The binder covers a mostly helical face of a bacterial acyl carrier protein, where acidic side chains surround a small hydrophobic patch. It is a nanobody of 120 residues, numbered sequentially along the chain rather than by an antibody scheme.

The target sequence: MVQKLVKSAASGEMSRHTTESKDYVMSNIEDRVRKIVAEQLGVKEEEVKAEASFVDDLGADSLDTVELVMALEEEFETEIPDEEAEKITTVQLAIDYINNNLS

The starting nanobody: QVQLQESGGGLVQAGGSLRLSCAASGSTDLIIIMGWYRQAPGKEREQVAGISSRGRTAYADSVKGRFTISRDNDTVYLQMNSLKPEDTAVYYCAALARVSPGSPSFERYWGQGTQVTVSS

Here is the predicted structure of the unmutated complex.
């Protein structure tokens, strides 16, 4: 029932999604990054805090971080140069990179 | 649901070559990465190589220059050259896939493993 109201009511003119969409997009990216990190590193999502270091806090070795970067590239349809990938050492840095490279 | 079928393992002398294959079937459109892991007796499983659906590849330092991962549709290959006794392990094909279209959750699938033994 609830899902139908938003799409049908739009009638092609103006959508009410713009402001809420920005907040949703930011939350969606962070959530998606955290879920990928949790799956790749074999930790619970609740352990994946923004400030967590992949190596020091989440137990990743260098091979894990390579696979993590590849998973992020595929999920967000972006490319992360090797030099930039080396700088992505925490969950927040991964989120920041994705946000800065959305377009 | 994804199924992975490996082939190509065996016994080879040091300096030799082998080519592993992994065919994916099922919900293959949900796969974002395929790759190879290996596990030697008494050691932890480690990533060997990975390839994304768009062809980006990555390799463990220990195999760079010797191993090449490639993909043809839903089949992934690992060409292993200049093999060393320390490459002896069970090699597993793996796939990381989205649980369903649009889901933020992922699952990892594994093949049954194929033994690679490199004699000195």
């Amino acid at each position: 029932m609830v899902q139908k109201l938003v799409k049908s009511a739009a009638s092609g003119e103006m959508s009410r999604h713009t402001t809420e969409s920005k907040d949703y997009v930011m939350s969606n990216i962070e959530d998606r990054v955290r879920k990928i990190v949790a799956e790749q590193l074999g930790v619970k999502e609740e352990e994946v805090k923004a400030e967590a270091s992949f190596v020091d806090d989440l137990g990743a070795d260098s091979l894990d971080t390579v696979e993590l970067v590849m998973a992020l590239e595929e999920e967000f349809e972006t490319e992360i140069p090797d030099e930039e990938a080396e700088k992505i050492t925490t969950v927040q840095l991964a989120i920041d990179y994705i946000n800065n490279n959305l377009s | 649901q994804v199924q992975l079928q490996e082939s190509g393992g065996g016994l080879v002398q040091a300096g030799g070559s082998l080519r592993l294959s992994c065919a994916a079937s099922g919900s293959t459109d949900l796969i974002i990465i395929m790759g190879w892991y290996r596990q030697a007796p008494g050691k932890e499983r480690e990533q060997v190589a990975g390839i994304s659906s768009r062809g980006r590849t990555a390799y463990a330092d220990s195999v760079k220059g010797r191993f090449t991962i490639s993909r043809d549709n839903d089949t992934v290959y690992l060409q292993m050259n200049s093999l060393k006794p320390e490459d002896t392990a069970v090699y597993y094909c793996a796939a990381l896939a989205r649980v369903s279209p649009g889901s933020p959750s992922f699952e990892r699938y594994w093949g049954q493993g194929t033994q690679v033994t490199v004699s000195s």

All structures and binding outcomes here come from prediction, and none has been measured. Each candidate is made from the best design so far, called the template, and compared with it. Substitutions are always in the nanobody.

## Histidine at 52

S52 in CDR2 hydrogen bonds to the target's E74 and rests against it. What happens with S to H at position 52?

The candidate ranks lower, and the prediction finds no reliable placement for it. A ring may be too bulky where a small hydroxyl fits.

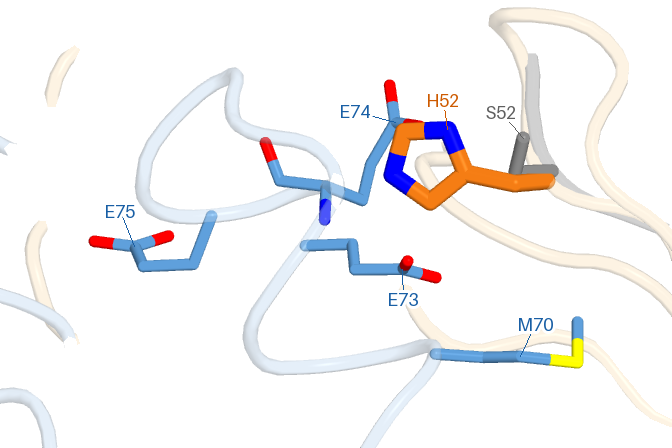
S to H at position 52 (old side chain gray, new orange), overlaid on the template's pose near target M70, E73 and E74 (blue). Only one of the repeated predictions is pictured each time, with dashes for its possible hydrogen bonds; the text counts only contacts that most of the models share.

## Positions 51 and 56

I51 grazes target M70, while R56 forms salt bridges with target E73 and D82 and hydrogen bonds to the backbone of I80. How do I to W at position 51 and R to I at position 56 fare?

They come out behind in the prediction, with no settled pose. Isoleucine cannot make arginine's polar bonds, though the tryptophan may also contribute.

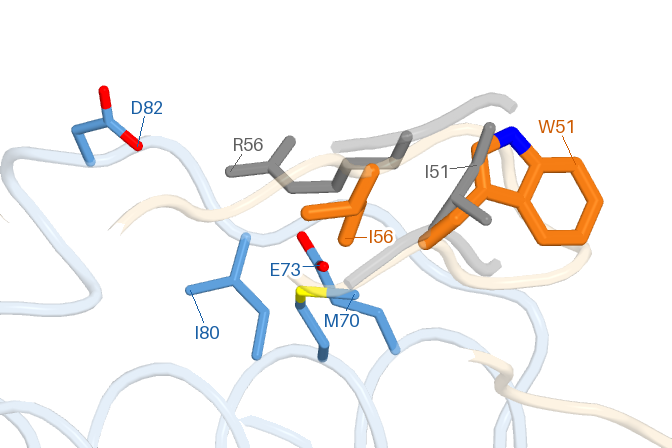
I to W at 51 and R to I at 56, overlaid on the template's pose near target M70, E73 and D82.

## Positions 52 and 54

Like S52, R54 engages target E74, here through a salt bridge, and it also bonds to the backbone of E73 and T78. Can S to R at position 52 with R to L at position 54 improve on that?

The pair ranks lower and its placement is uncertain. An arginine moved along the loop probably cannot reach the same partners.

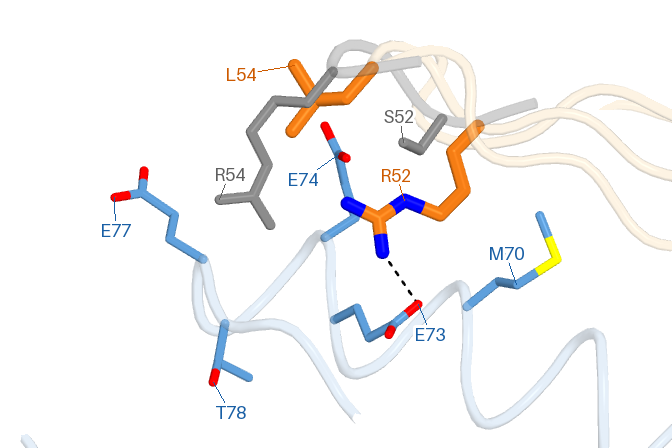
S to R at 52 and R to L at 54, with target E73, E74 and T78.

## Positions 32 and 33

In CDR1, I32 lies against target A71 and E74, and I33 against M70 and A71. What about I to R at position 32 and I to F at position 33?

This candidate falls behind, lacking a dependable pose. Either a charge or a larger ring could disturb the packing around the target's A71.

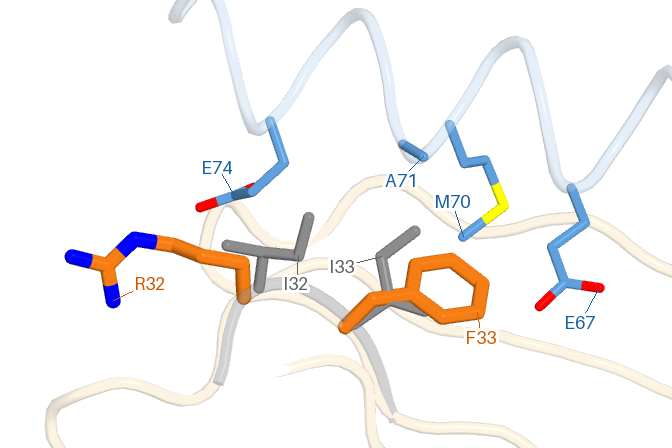
I to R at 32 and I to F at 33, overlaid on the template's pose near target M70, A71 and E74.

## Positions 53 and 104

S53 hydrogen bonds to target E74, and P104 in CDR3 leans on target K35. Do S to D at position 53 and P to A at position 104 help?

Together they rank lower, with no clear docking. Repulsion between aspartate and E74 is plausible, but the alanine's share is unknown.

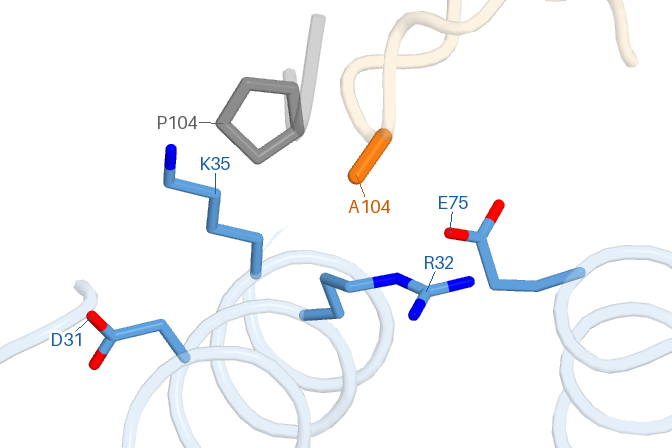
P to A at 104, with target R32, K35 and E75.

## Tyrosine at 104

What does P to Y at position 104 do alone, replacing the proline beside target K35?

It ranks about level with the template, which stays in place. The pose is uncertain, so no contacts explain the tie.

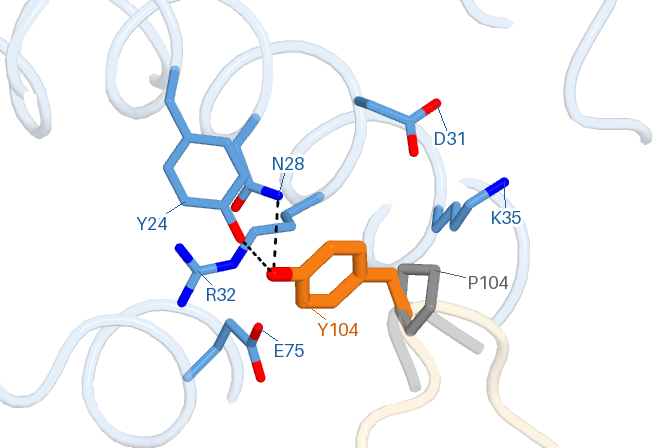
P to Y at 104, with target D31, R32 and K35.

## Positions 52 and 104

How do S to Y at position 52, beside target E74, and P to F at position 104, beside target K35, work together?

The prediction puts them behind and cannot place the nanobody reliably. Since a similar ring at 104 is neutral, suspicion falls on bulk at 52.

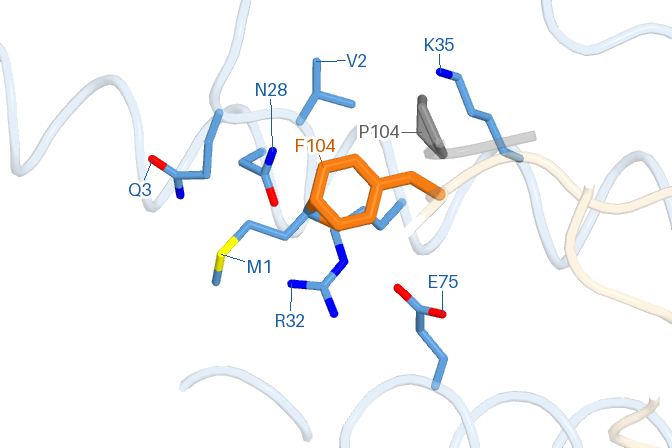
P to F at 104, with target R32, K35 and E75.

## Positions 105 and 108

S105 only brushes target K35, whereas R108 hydrogen bonds to target Q40 and pairs with E67. What follows from S to W at position 105 and R to S at position 108?

The result ranks lower, without a firm pose. Serine lacks arginine's reach and charge, although the tryptophan could matter too.

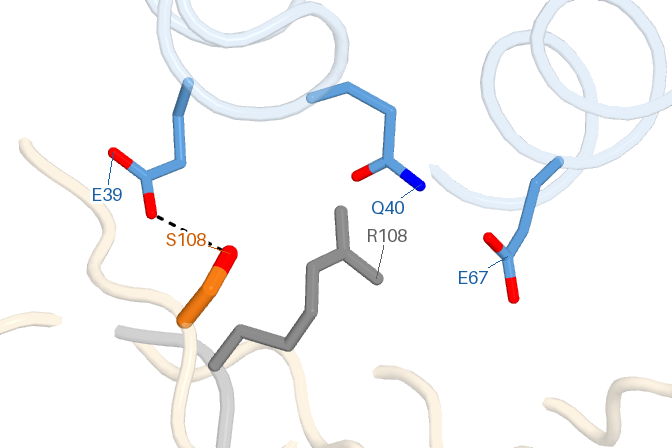
R to S at 108, with target E39, Q40 and E67.

## Leucine at 56

R56 links target E73, D82 and the I80 backbone. How does R to L at position 56 fare alone?

It comes out behind, with no trustworthy placement. This acidic pocket appears to prefer a positive hydrogen bond donor to a hydrocarbon.

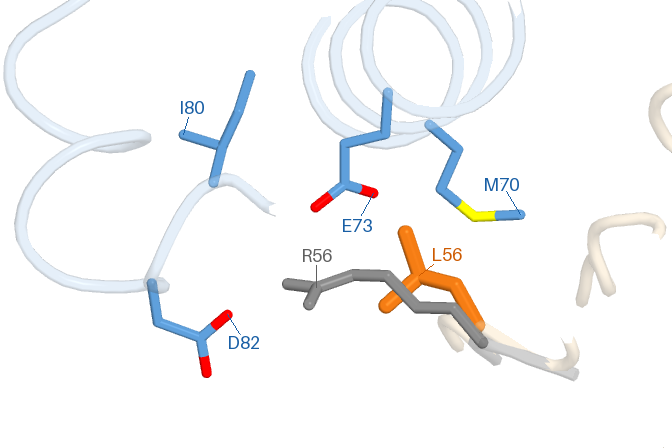
R to L at 56, overlaid on the template's pose near target E73, I80 and D82.

## Tyrosine at 108

Can R to Y at position 108 stand in for the arginine's bonds to target Q40 and E67?

The candidate ranks lower and its pose is unresolved. Tyrosine can donate a hydrogen bond, but probably cannot make up for the charge facing E67.

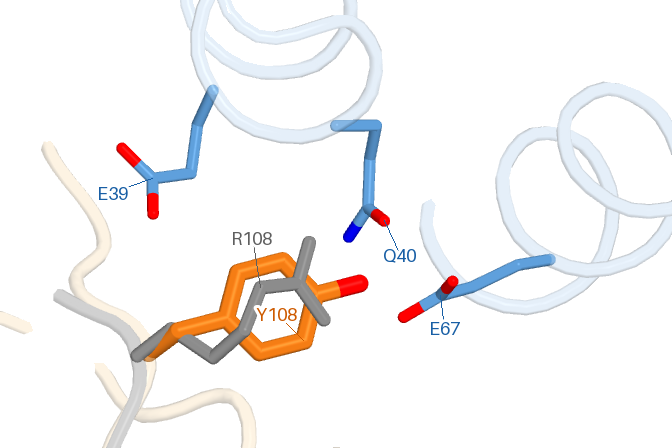
R to Y at 108, overlaid on the template's pose near target Q40 and E67.

## Positions 52 and 98

S52 bonds to target E74, and R98 pairs with target E75 while sitting near the target's like-charged R32. What of S to Y at position 52 with R to H at position 98?

The prediction ranks this lower, again without a secure pose. Bulk at 52 may hurt, as may setting a mostly neutral histidine against E75.

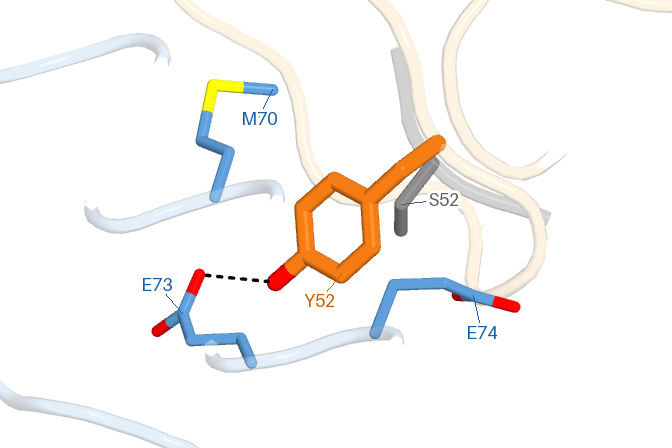
S to Y at 52, with target M70, E73 and E74.

## Positions 58 and 96

A58 skims target V66 and M70, and L96 skims target E39, Q40 and A71. Do A to N at position 58 and L to I at position 96 make more of these spots?

They come out behind, with doubtful docking. Polar asparagine may suit the hydrophobic patch poorly, but the two effects cannot be separated.

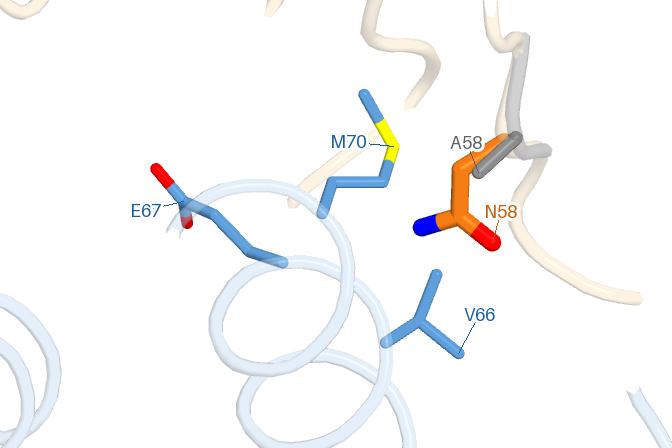
A to N at 58, overlaid on the template's pose near target V66, E67 and M70.

## Positions 32 and 58

I32 rests on target A71 and E74, and A58 hardly reaches target V66 and M70. What comes of I to F at position 32 and A to L at position 58?

This candidate ranks higher and becomes the template. F32 keeps the same partners, while L58 packs against V66, E67 and M70. The nanobody's S52 and R56 gain packing on target M70 and V69 respectively, although S52 loses its hydrogen bond to E74 and R54 its bond to T78. Better cover of the hydrophobic patch is a likely reason, but the pair shares the credit.

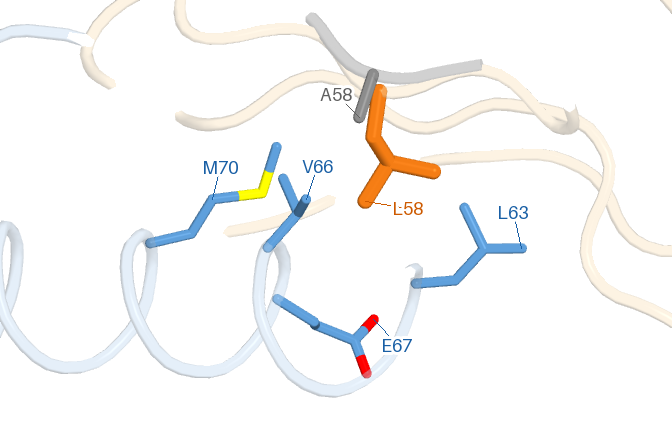
A to L at 58, with the old binder overlaid on the new pose near target V66, E67 and M70.

## Positions 56 and 57

R56 now adds packing on target V69 and M70 to its polar bonds, and T57 grazes target V66 and M70. How do R to W at position 56 and T to I at position 57 compare?

They rank far lower, and the pose becomes unreliable. As with leucine at 56, losing the salt bridges probably hurts, though 57 is not tested alone.

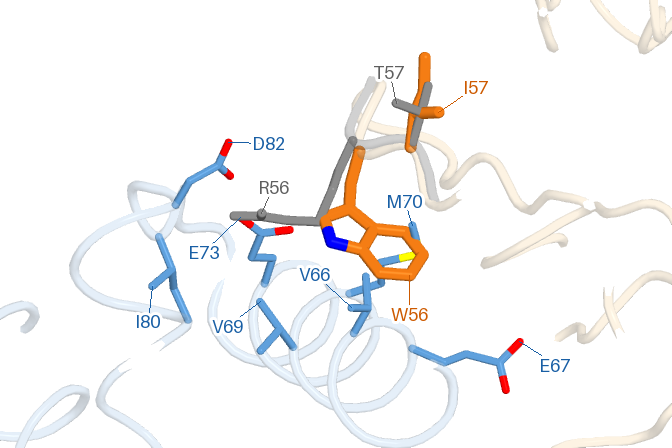
R to W at 56 and T to I at 57, overlaid on the template's pose near target M70, E73 and D82.

## Positions 98 and 108

R98 pairs with target E75, and R108 with target E67. Does R to K at both positions, 98 and 108, serve as well?

The lysines come out behind in the prediction. K98 only brushes E74 and E75, and K108 makes no lasting contact. Charge alone seems insufficient, perhaps because arginine reaches farther and offers more hydrogen bonds.

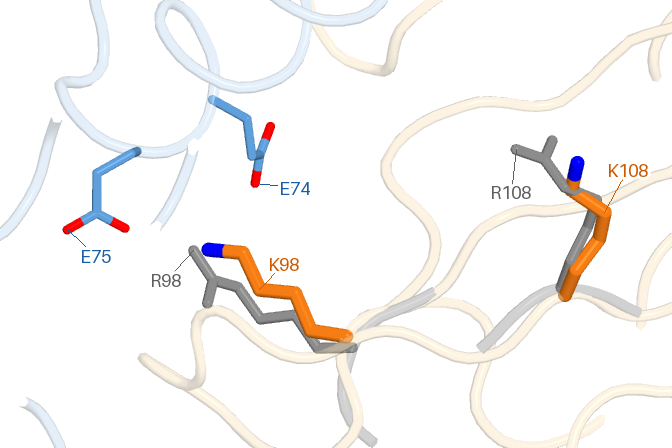
R to K at 98 and 108, with the old binder overlaid on the new pose near target E74 and E75.

## Asparagine at 96

L96 now makes only a glancing contact with target Q40. What does L to N at position 96 bring?

It ranks higher and is carried forward. N96 lightly touches Q40 and E67, which explains little, though a polar side chain may suit these polar neighbours better.

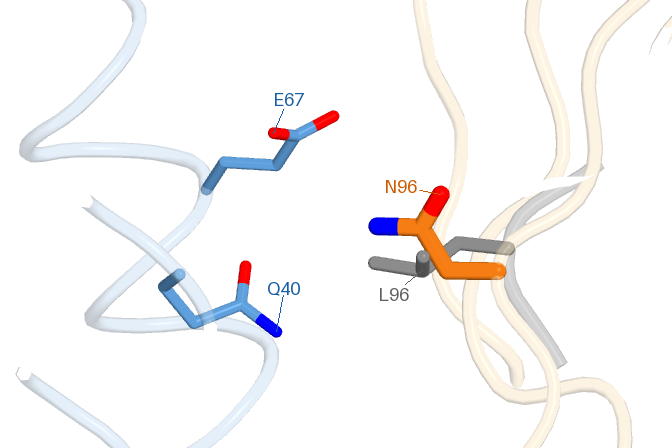
L to N at 96, with target Q40 and E67.

## Positions 96 and 104

N96 sits loosely by target Q40 and E67, and P104 lies on target K35. What happens with N to K at position 96 and P to V at position 104?

The pair comes out ahead in the prediction and forms the new template. K96 hydrogen bonds to Q40 and makes a salt bridge with E67, which the nanobody's R108 gives up. V104 packs on target I36. Both look like good chemical matches, and either could drive the gain.

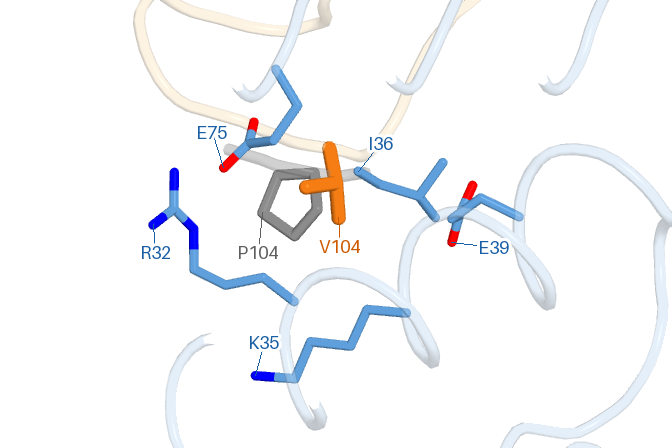
P to V at 104, with target K35, I36 and E39.

## Alanine at 58

L58 lies across target V66, E67 and M70. What does L to A at position 58, restoring the original residue, do?

The candidate ranks far lower, so leucine stays. A58 keeps only the contact with V66. This single substitution shows that leucine matters in this template, probably by filling the space over M70 and E67.

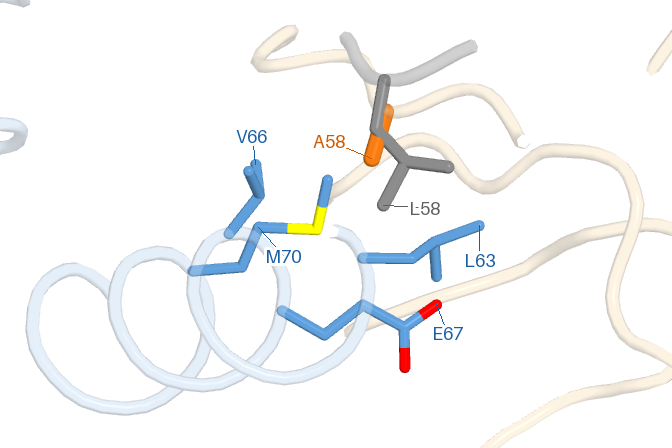
L to A at 58, with target V66, E67 and M70.

## What this target wants

The best design carries F32, L58, K96 and V104. It ranks far higher than the start, with a confidently predicted interface.

Its sequence: QVQLQESGGGLVQAGGSLRLSCAASGSTDLIFIMGWYRQAPGKEREQVAGISSRGRTLYADSVKGRFTISRDNDTVYLQMNSLKPEDTAVYYCAAKARVSPGSVSFERYWGQGTQVTVSS

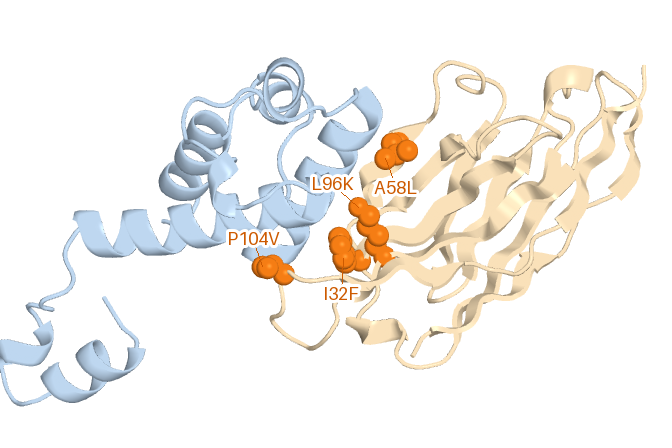
The final complex, with the target pale blue, the binder pale orange and side chains that differ from the start as orange spheres.

The predictions favor hydrophobic cover at the centre of this face. The clearest case is the nanobody's L58 over target V66 and M70. Alongside it, I33 meets target M70, F32 meets A71, and V104 meets I36 farther out.

Around that centre, they favor positive side chains that reach the target's acids: R56 for E73 and D82, R98 for E74 and E75, and K96 for E67 and neighbouring Q40. The nanobody's R54 bonds to the backbone of target E73, while its serines stay close in, S52 against M70 and S53 bonded to E74.

The predictions argue against alanine at 58, a hydrophobic replacement for R56, and bulk at 52. With less certainty, because the substitutions come in pairs, they also discourage an acid at 53 and exchanging the arginines at 98 and 108 for lysines.